A nanobody against a bacterial DUF3168 domain protein

The binder covers a mixed surface on this bacterial DUF3168 domain-containing protein: several strands with exposed hydrophobic side chains, bordered by polar and charged loops.

Target sequence: MLNELRDSITSDLTTAGIKALGYIGEVITPPCALVVPSEPYLKRPDATERIPFRKVKANVDVLLLVPREGGEKAAAALIDDLIEDAYRALNQNHDIKAASRPGVVTVSGSKYVGSVLSIEALAEEP

Starting nanobody: EVQLVESGGGVVQPGGSLRLSCVASRISLSISLMAWYRQTPGNQRDWLATIASGNIGIYADSVKGRFTVSRDNAKNTVYLQMNSLRPEDTALYYCRDLKDDYWGQGTLVTVSS

Structure prediction before any mutation:
């Protein structure tokens, strides 16, 4: 269930030509997307929501990374393009709730320019 | 109704430290993608930092190295640790929930001798 959701997100990114990684510990070669669990990973729908019986909400973050090399202007253009490409790749099959403002992010001791796409999905109750 | 509550602001000397808190008032609100801003009178709100899943912090260049974001899911709270404070850090500090676009009411930080 949760594996299948993350695999679906990864597959959609890869089909769009975006390198997608499933764990922070993998070797990071930007531009790329890290597909990680969000908080809360699973959530019951609110009583006021019209969600099918035996469904829960699952939350997954997609951390988009580009190199900082080439200066601030070059990195800004790269991250904007990656956000747009990832949004287009994911929006057809997934509910994108937000994209964070790009900024400096440290992953495994190295610095990048990054942005997070927050995804909410309907999943089968375990 | 109030969705986010900041606290921890106050008066501090230059070089000092403060930790701001942002508590989501309802358990159903997600704190997985939260941001900190600050505002001085007559200016737009300046973005400072965003915290994402796994305590991943994303920072504006202006505060990198002095400010750190973190989250405590058990308390439904995000934090902004501010070190080496300067008079120009004097501002009203806000947290924001990026998923549902809620803002807190702000907590005042004053850095002066």
């Amino acid at each position: 269930m949760l594996n299948e959701l993350r695999d679906s997100i990864t597959s959609d990114l890869t089909t769009a030509g975006i390198k997608a990684l499933g764990y922070i510990g993998e070797v990071i070669t930007p531009p790329c997307a890290l597909v990680v669990p969000s908080e809360p990973y699973l959530k019951r729908p609110d009583a006021t929501e019209r969600i099918p019986f035996r469904k829960v909400k699952a939350n997954v973050d997609v951390l988009l990374l580009v190199p900082r090399e080439g200066g601030e202007k070059a990195a800004a253009a790269l991250i904007d393009d990656l956000i747009e490409d990832a949004y287009r790749a994911l929006n057809q099959n997934h509910d994108i709730k937000a994209a964070s403002r790009p900024g400096v992010v440290t992953v495994s001791g190295s610095k990048y320019v990054g942005s997070v796409l927050s995804i909410e999905a309907l999943a089968e109750e375990p | 109704e109030v969705q986010l509550v900041e606290s921890g602001g106050g008066v501090v000397q230059p070089g000092g430290s403060l930790r701001l808190s942002c508590v989501a008032s309802r358990i159903s609100l997600s704190i997985s993608l939260m941001a900190w801003y600050r505002q001085t009178p007559g200016n737009q709100r300046d973005w400072l930092a965003t915290i994402a899943s796994g305590n991943i912090g994303i920072y504006a260049d202006s505060v990198k190295g002095r400010f750190t974001v973190s989250r405590d899911n058990a308390k439904n709270t995000v934090y902004l640790q501010m070190n080496s404070l300067r008079p120009e850090d004097t501002a009203l500090y806000y947290c924001r929930d990026l998923k549902d676009d809620y803002w807190g009411q702000g907590t005042l930080v004053t850095v002066s001798s």

Numbering runs sequentially along each chain, not by an antibody scheme. The binder's CDR1 lies against the target's S38–K43 loop, CDR2 meets target D61 and the strands carrying V104 and V116, and CDR3 reaches target S100 and S118. All structures and binding effects here are predictions from computer models, not measurements. Every edit is in the binder, and each trial is built on and compared with the reference, the best design so far.

Trial 1. Q: Is K99Y predicted to disrupt the binder's association with the target? A: Yes, severely. In CDR3, K99 hydrogen-bonds to target S118 and rests against it. With tyrosine, the model finds no reliable placement for the binder. A rigid ring may be a poor substitute for lysine's long, flexible reach. The starting design remains the reference.

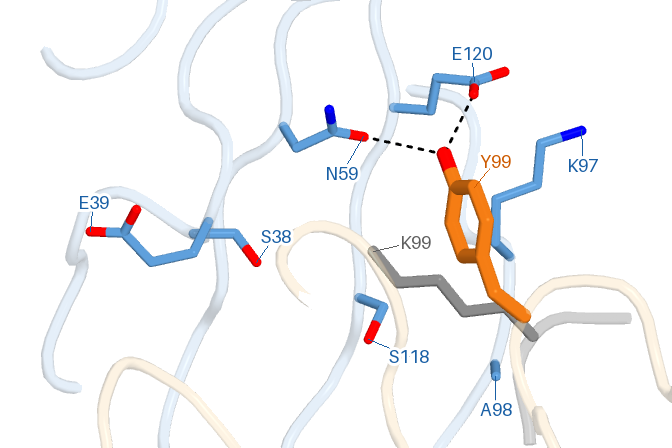
K99Y near target S38, K97 and S118, with the old side chain gray, the new one orange and target residues blue. Dashes in these pictures mark polar contacts in a single prediction; only those that persist from model to model count as bonds in the text.

Trial 2. Q: Does the S32T variant gain or lose predicted affinity? A: It loses affinity. S32 in CDR1 hydrogen-bonds to target S38 and the backbone of target E39. Threonine keeps the hydroxyl, yet the binding mode becomes uncertain, so its extra methyl may not fit this arrangement of the loop. The edit is dropped.

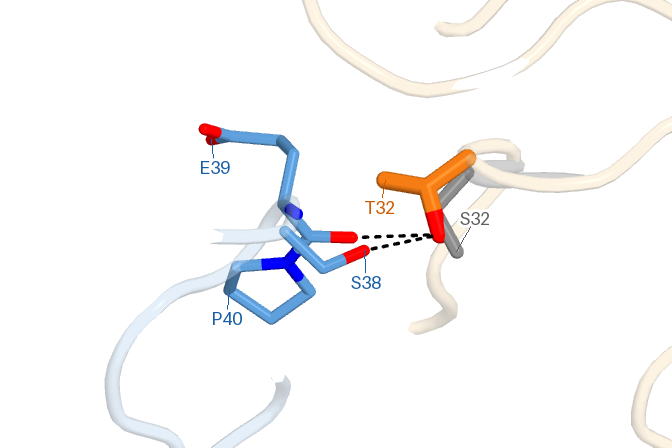
S32T beside target S38, E39 and P40.

Trial 3. Q: Is S28D/S32I/I56A tolerated without loss of predicted affinity? A: No, much is lost. Before the edits, the S28 backbone bonds to target K43, S32 bonds to the S38–E39 stretch, and I56 in CDR2 grazes target I24, L63 and V105. No dependable complex emerges afterward. Isoleucine cannot replace the S32 hydroxyl, but the blame cannot be assigned to one edit. None is kept.

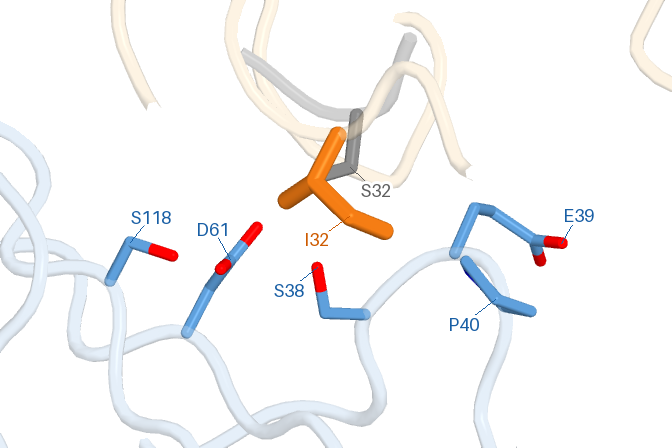
S32I near target S38, E39 and D61, with the variant laid onto the earlier design's pose.

Trial 4. Q: How does T50I rate as a change to predicted binding? A: Very harmful, most likely. T50 in CDR2 only brushes target S100, and with isoleucine the binder has no convincing position on the target. So faint a contact does not explain the loss. The reference is unchanged.

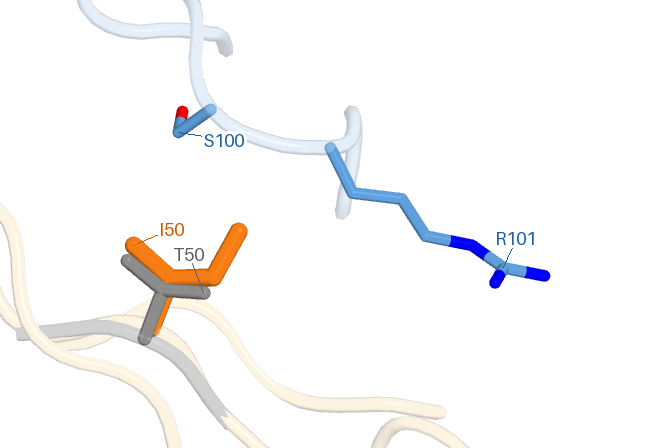
T50I near target S100 and R101, with the variant laid onto the earlier design's pose.

Trial 5. Q: Is G57Q expected to disrupt association? A: No, predicted association is greatly promoted. G57 in CDR2 skims target V104 and V105, and glutamine adds only a light touch on T106. Elsewhere, binder S53 settles against target S38 and K99 gains a hydrogen bond to it, while the S53 backbone loses its bond to target D61. The benefit may be indirect, since replacing a flexible glycine can steady a loop. This variant becomes the reference.

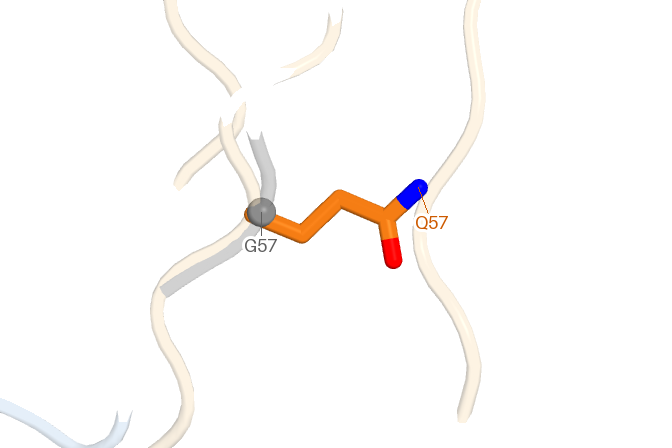
G57Q, with no target residue close enough to be drawn.

Trial 6. Q: Does the G54R variant gain or lose predicted affinity? A: Neither; it is about the same. G54 in CDR2 has no lasting target contact. Arginine lies against target V36 and P37, but binder K99 loses its bond to target S38, and the changes may cancel. Glycine stays.

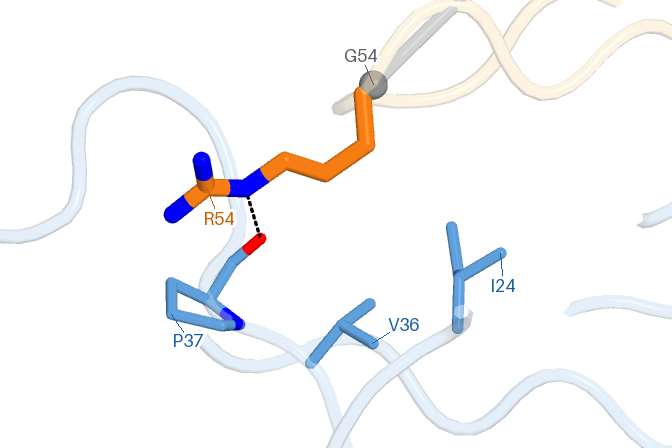
G54R beside target I24, V36 and P37.

Trial 7. Q: Is S53N/Q57L/K99S tolerated without loss of predicted affinity? A: No, the loss is large. In the reference, S53 hydrogen-bonds to target S38, D61 and the E39 backbone, K99 bonds to S38 and S118, and Q57 lightly touches V104–T106. The variant has no well-defined binding mode. Altering both residues that hold S38 is a plausible cause, though the edits are not separated here. All are discarded.

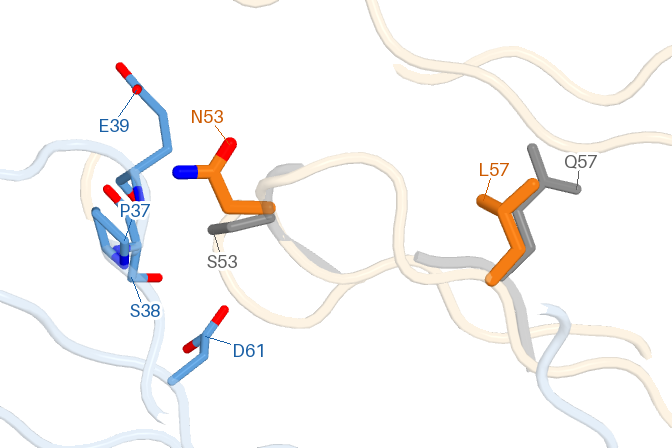
S53N and Q57L, with target P37, S38, E39 and D61.

Trial 8. Q: How does S32H rate as a change to predicted binding? A: Very harmful, most likely. In this reference, S32 sits against target E39 and bonds to its backbone. Histidine leaves the binder's placement unresolved. As with threonine, a larger side chain seems hard to accommodate while the surrounding residues stay as they are. Serine is retained.

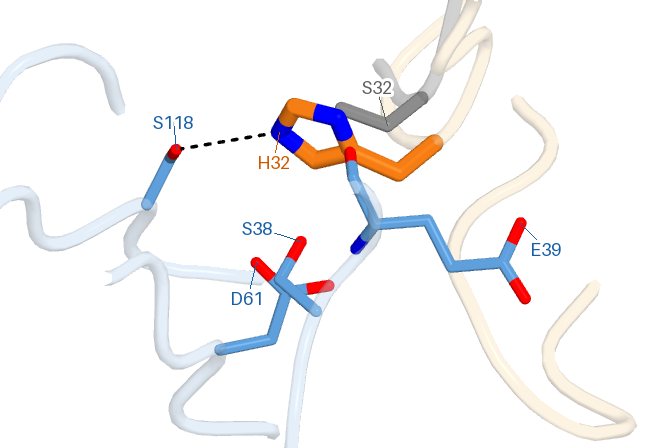
S32H near target S38, E39, D61 and S118.

Trial 9. Q: Is I56L/I58L/Y59W predicted to disrupt association? A: No, association is essentially unaffected. In CDR2, L56 keeps the contact with target L63 and adds V105. L58 trades target G103 and V105 for G114, keeping S115. W59 preserves the backbone-to-backbone hydrogen bond with target V104, which needs no particular side chain. The patch appears to accept this exchange of similar residues, but the reference stands.

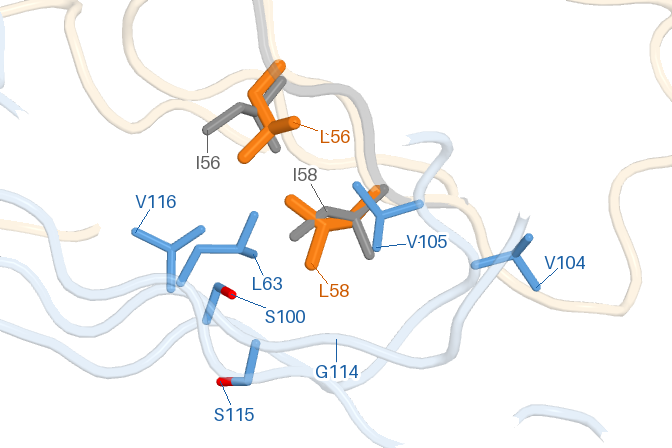
I58L and I56L among target L63, V105, G114 and S115.

Trial 10. Q: Does the S30G/S32T/I58V variant gain or lose predicted affinity? A: It loses a great deal. S30 and S32 both bond to the backbone of target E39, and I58 covers target G103, V105 and S115. The edits remove a hydroxyl, enlarge position 32 and shorten a hydrophobic side chain, leaving no trustworthy complex. S32T was unfavorable alone in the starting design, but the others may contribute. None is carried forward.

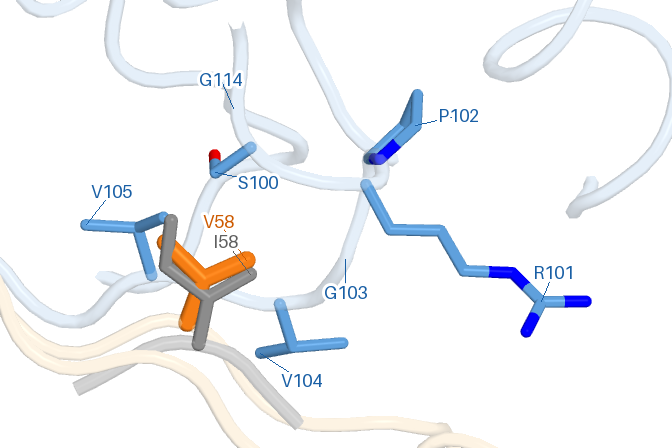
I58V near target G103, V104, V105 and G114.

Trial 11. Q: Is K99H tolerated without loss of predicted affinity? A: No, affinity falls sharply. Histidine rests against target K97 but gives up lysine's hydrogen bonds to S38 and S118, and binder S28 loses its backbone bond to target K43. In this setting, the shorter side chain apparently cannot bridge the target's serines. Lysine stays.

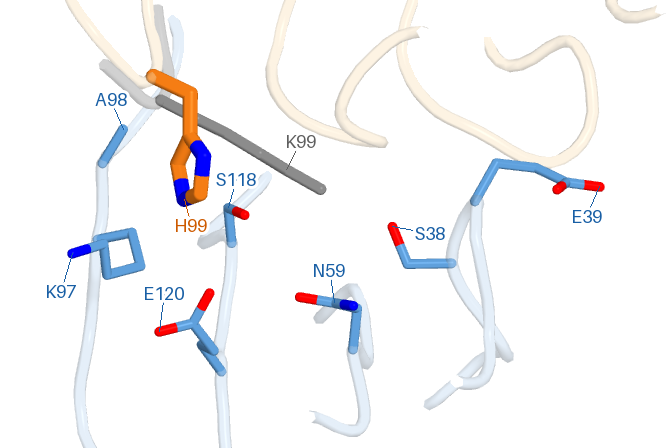
K99H among target S38, K97, A98 and S118.

Trial 12. Q: How does K99N rate as a change to predicted binding? A: Very harmful, most likely. Asparagine keeps a hydrogen bond to target S118 and leans on K97, but misses S38. Binder S30 and S32 also lose their bonds to the target's E39 backbone. Holding S118 is evidently not enough, and lysine may help keep CDR1 seated. The edit is dropped.

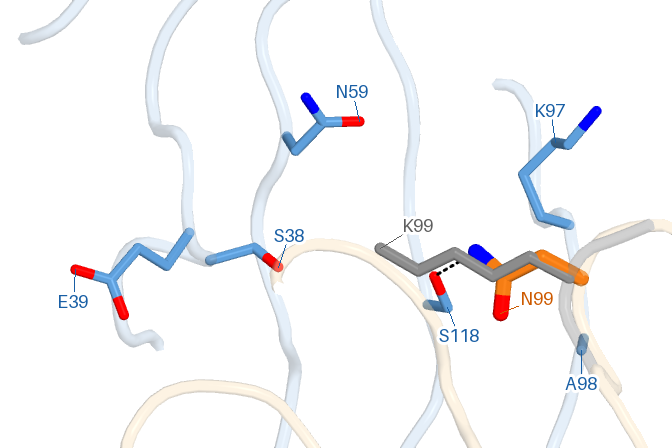
K99N among target S38, K97 and S118.

Trial 13. Q: Is K99S predicted to disrupt association? A: Yes, severely. Serine is polar but probably much too short to link target S38 and S118 as lysine does, and the model cannot place the binder with confidence. This edit alone could account for the loss in trial 7. The reference holds.

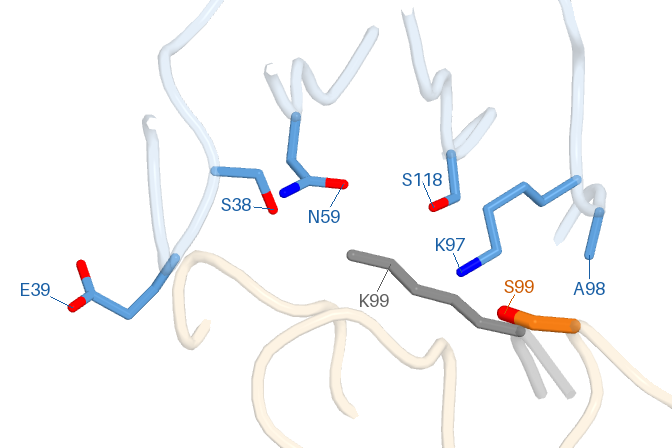
K99S near target S38, K97 and S118.

Trial 14. Q: Does the I31G variant gain or lose predicted affinity? A: It loses heavily. I31 in CDR1 has no steady target contact, and glycine merely grazes target S38 and E39. Yet binder S28 loses its bond to target K43, and S30 and S32 lose theirs to the E39 backbone. Bulk at position 31 probably supports the loop's shape. Isoleucine is kept.

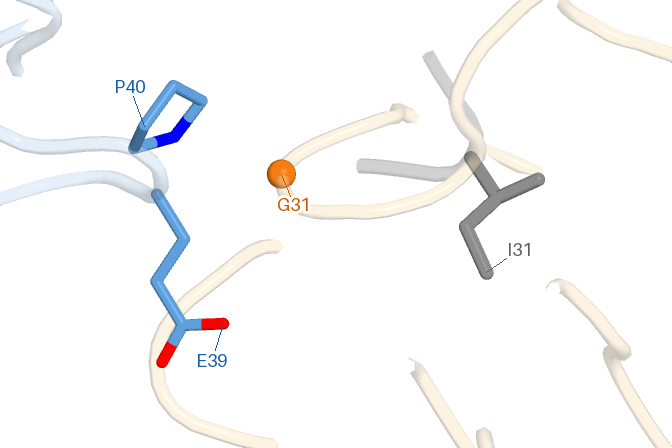
I31G near target E39 and P40, with the old binder laid onto the new pose.

Trial 15. Q: Is S28D/S32H/K99H tolerated without loss of predicted affinity? A: Yes, and affinity even improves. D28 replaces a backbone bond with a salt bridge to target K43, despite lying near the like-charged target D46. H32 leaves E39 and has no stable contact. H99 loses target S38, keeps the S118 bond and lies against K97 and A98. Binder I31 now meets target P40 and N59, and L33 meets A98. Lost are S30's bond to target E39, I58's contact with V105 and L98's with S100. Each histidine was harmful alone, so the combination seems to seat CDR1 differently; S28D, never tested alone, cannot take sole credit. The variant becomes the reference.

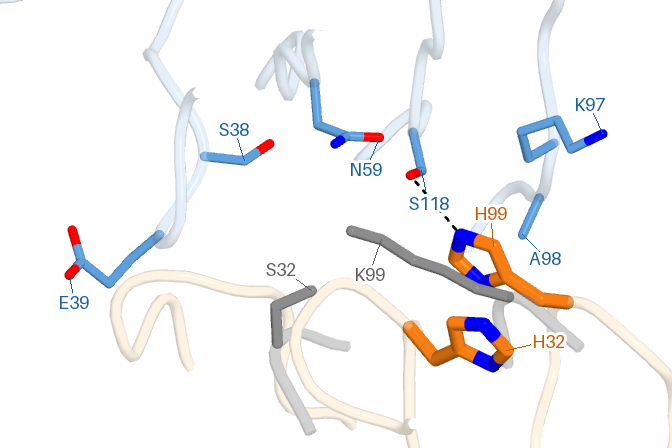
K99H and S32H among target S38, E39, K97, A98 and S118.

Trial 16. Q: How does G54R rate as a change to predicted binding in this reference? A: Very harmful, most likely. G54 just brushes target E39, and arginine forms a salt bridge with it. Binder T50 gains contact with target S100, but S53 loses its hydrogen bond to S38. Both here and in trial 6, where it was neutral, arginine costs a bond to S38; the contacts do not fully explain the different outcomes. Glycine stays.

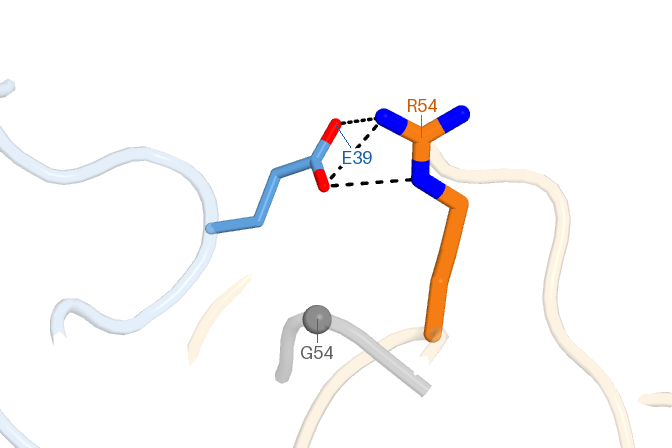
G54R beside target E39.

Trial 17. Q: Is S30N/Y59N/H99E expected to disrupt association? A: Yes, severely. Beforehand, S30 lightly touches target E39, P40 and K43, Y59 pairs its backbone with target V104, and H99 engages K97, A98 and S118. Afterward, no reliable complex is found. Glutamate might be repelled by target E39 or E120, but any of the edits could be responsible. All are dropped.

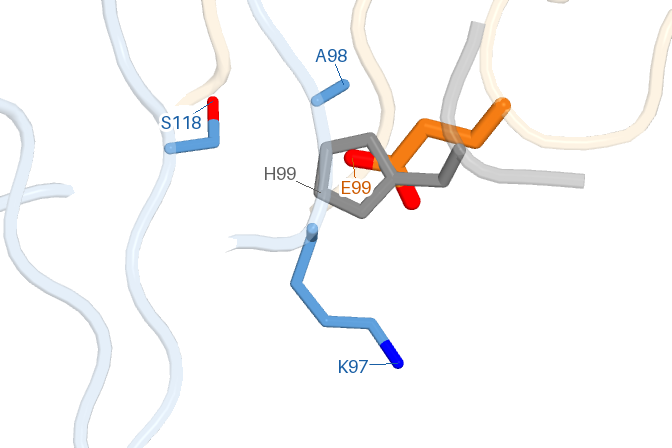
H99E beside target K97, A98 and S118.

Trial 18. Q: Does the I31W variant gain or lose predicted affinity? A: It gains affinity. Isoleucine contacts target P40 and N59. Tryptophan keeps these, extends across target L42, K43, K57, A58 and E120, and hydrogen-bonds to the P40 backbone. Its broad ring and NH donor appear to suit this partly polar surface. Binder S30 gains a bond to target K43, S53 regains its backbone bond to target D61 while packing less against E39, and I58 returns to V105. This is the new reference.

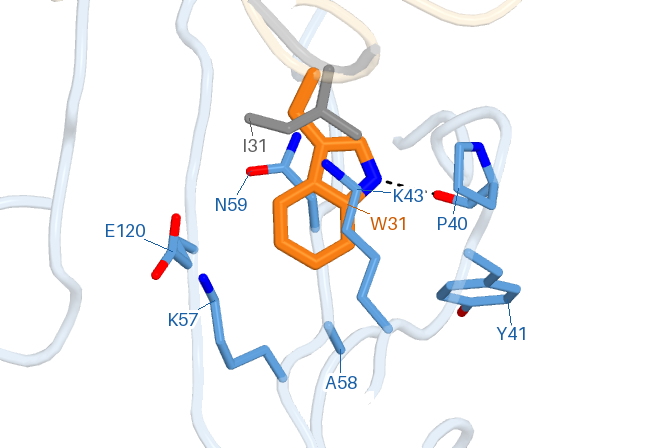
I31W among target P40, K43, K57, N59 and E120.

Trial 19. Q: Is S30A/Y59N/L98N tolerated without loss of predicted affinity? A: No, the loss is large. S30 bonds to target K43, Y59 pairs with the V104 backbone, and L98 in CDR3 grazes target A98 and S100. The edits remove a hydroxyl and swap bulky side chains for asparagine, and the binding mode becomes uncertain. Y59N also features in trial 17 but is never isolated. The reference stands.

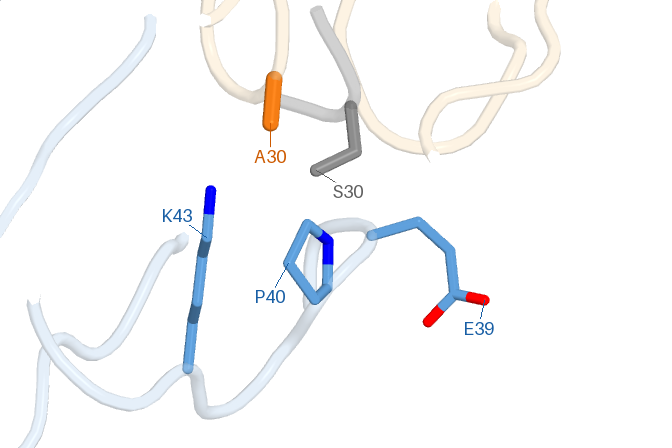
S30A near target E39, P40 and K43.

The best design overall comes from trial 18. It carries S28D/I31W/S32H/G57Q/K99H, has a confidently modelled interface, and is predicted to bind far better than the starting nanobody.

Final sequence: EVQLVESGGGVVQPGGSLRLSCVASRIDLSWHLMAWYRQTPGNQRDWLATIASGNIQIYADSVKGRFTVSRDNAKNTVYLQMNSLRPEDTALYYCRDLHDDYWGQGTLVTVSS

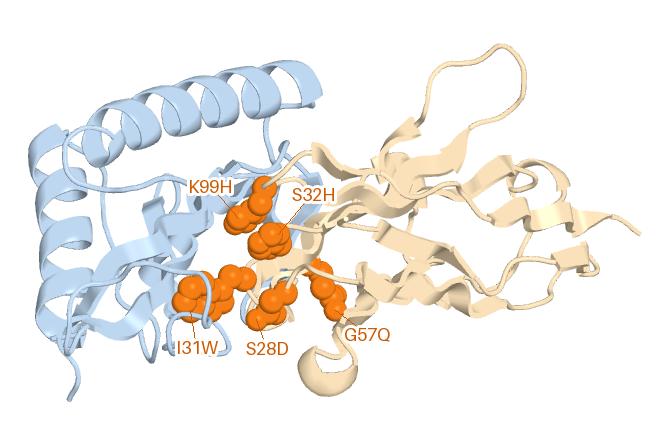
The whole final complex, with the target pale blue, the binder pale orange and side chains that differ from the start as orange spheres.

What does this target want from a binder? Around the target's P40–K43 loop, the predictions favor a large aromatic side chain at binder position 31, with an acid at 28 and a small hydroxyl at 30 to meet K43. Binder S53 supplies compact hydrogen bonding to target S38, D61 and the E39 backbone. Hydrophobic residues at binder positions 33, 47, 52, 56 and 58 cover the surface around target L63, G103, V105 and V116, while the backbone at 59 pairs with target V104. Glutamine is favored over glycine at 57, probably for loop shape.

Binder positions 32 and 99 are best chosen together: the models favor either serine with lysine, or histidine at both alongside D28, with residue 99 bonding to target S118 in each case. They disfavor changing either position alone to the residues tried, as well as glycine at 31 and isoleucine at 50. Arginine at 54 offers no predicted gain and can cost a great deal, even when it forms a salt bridge.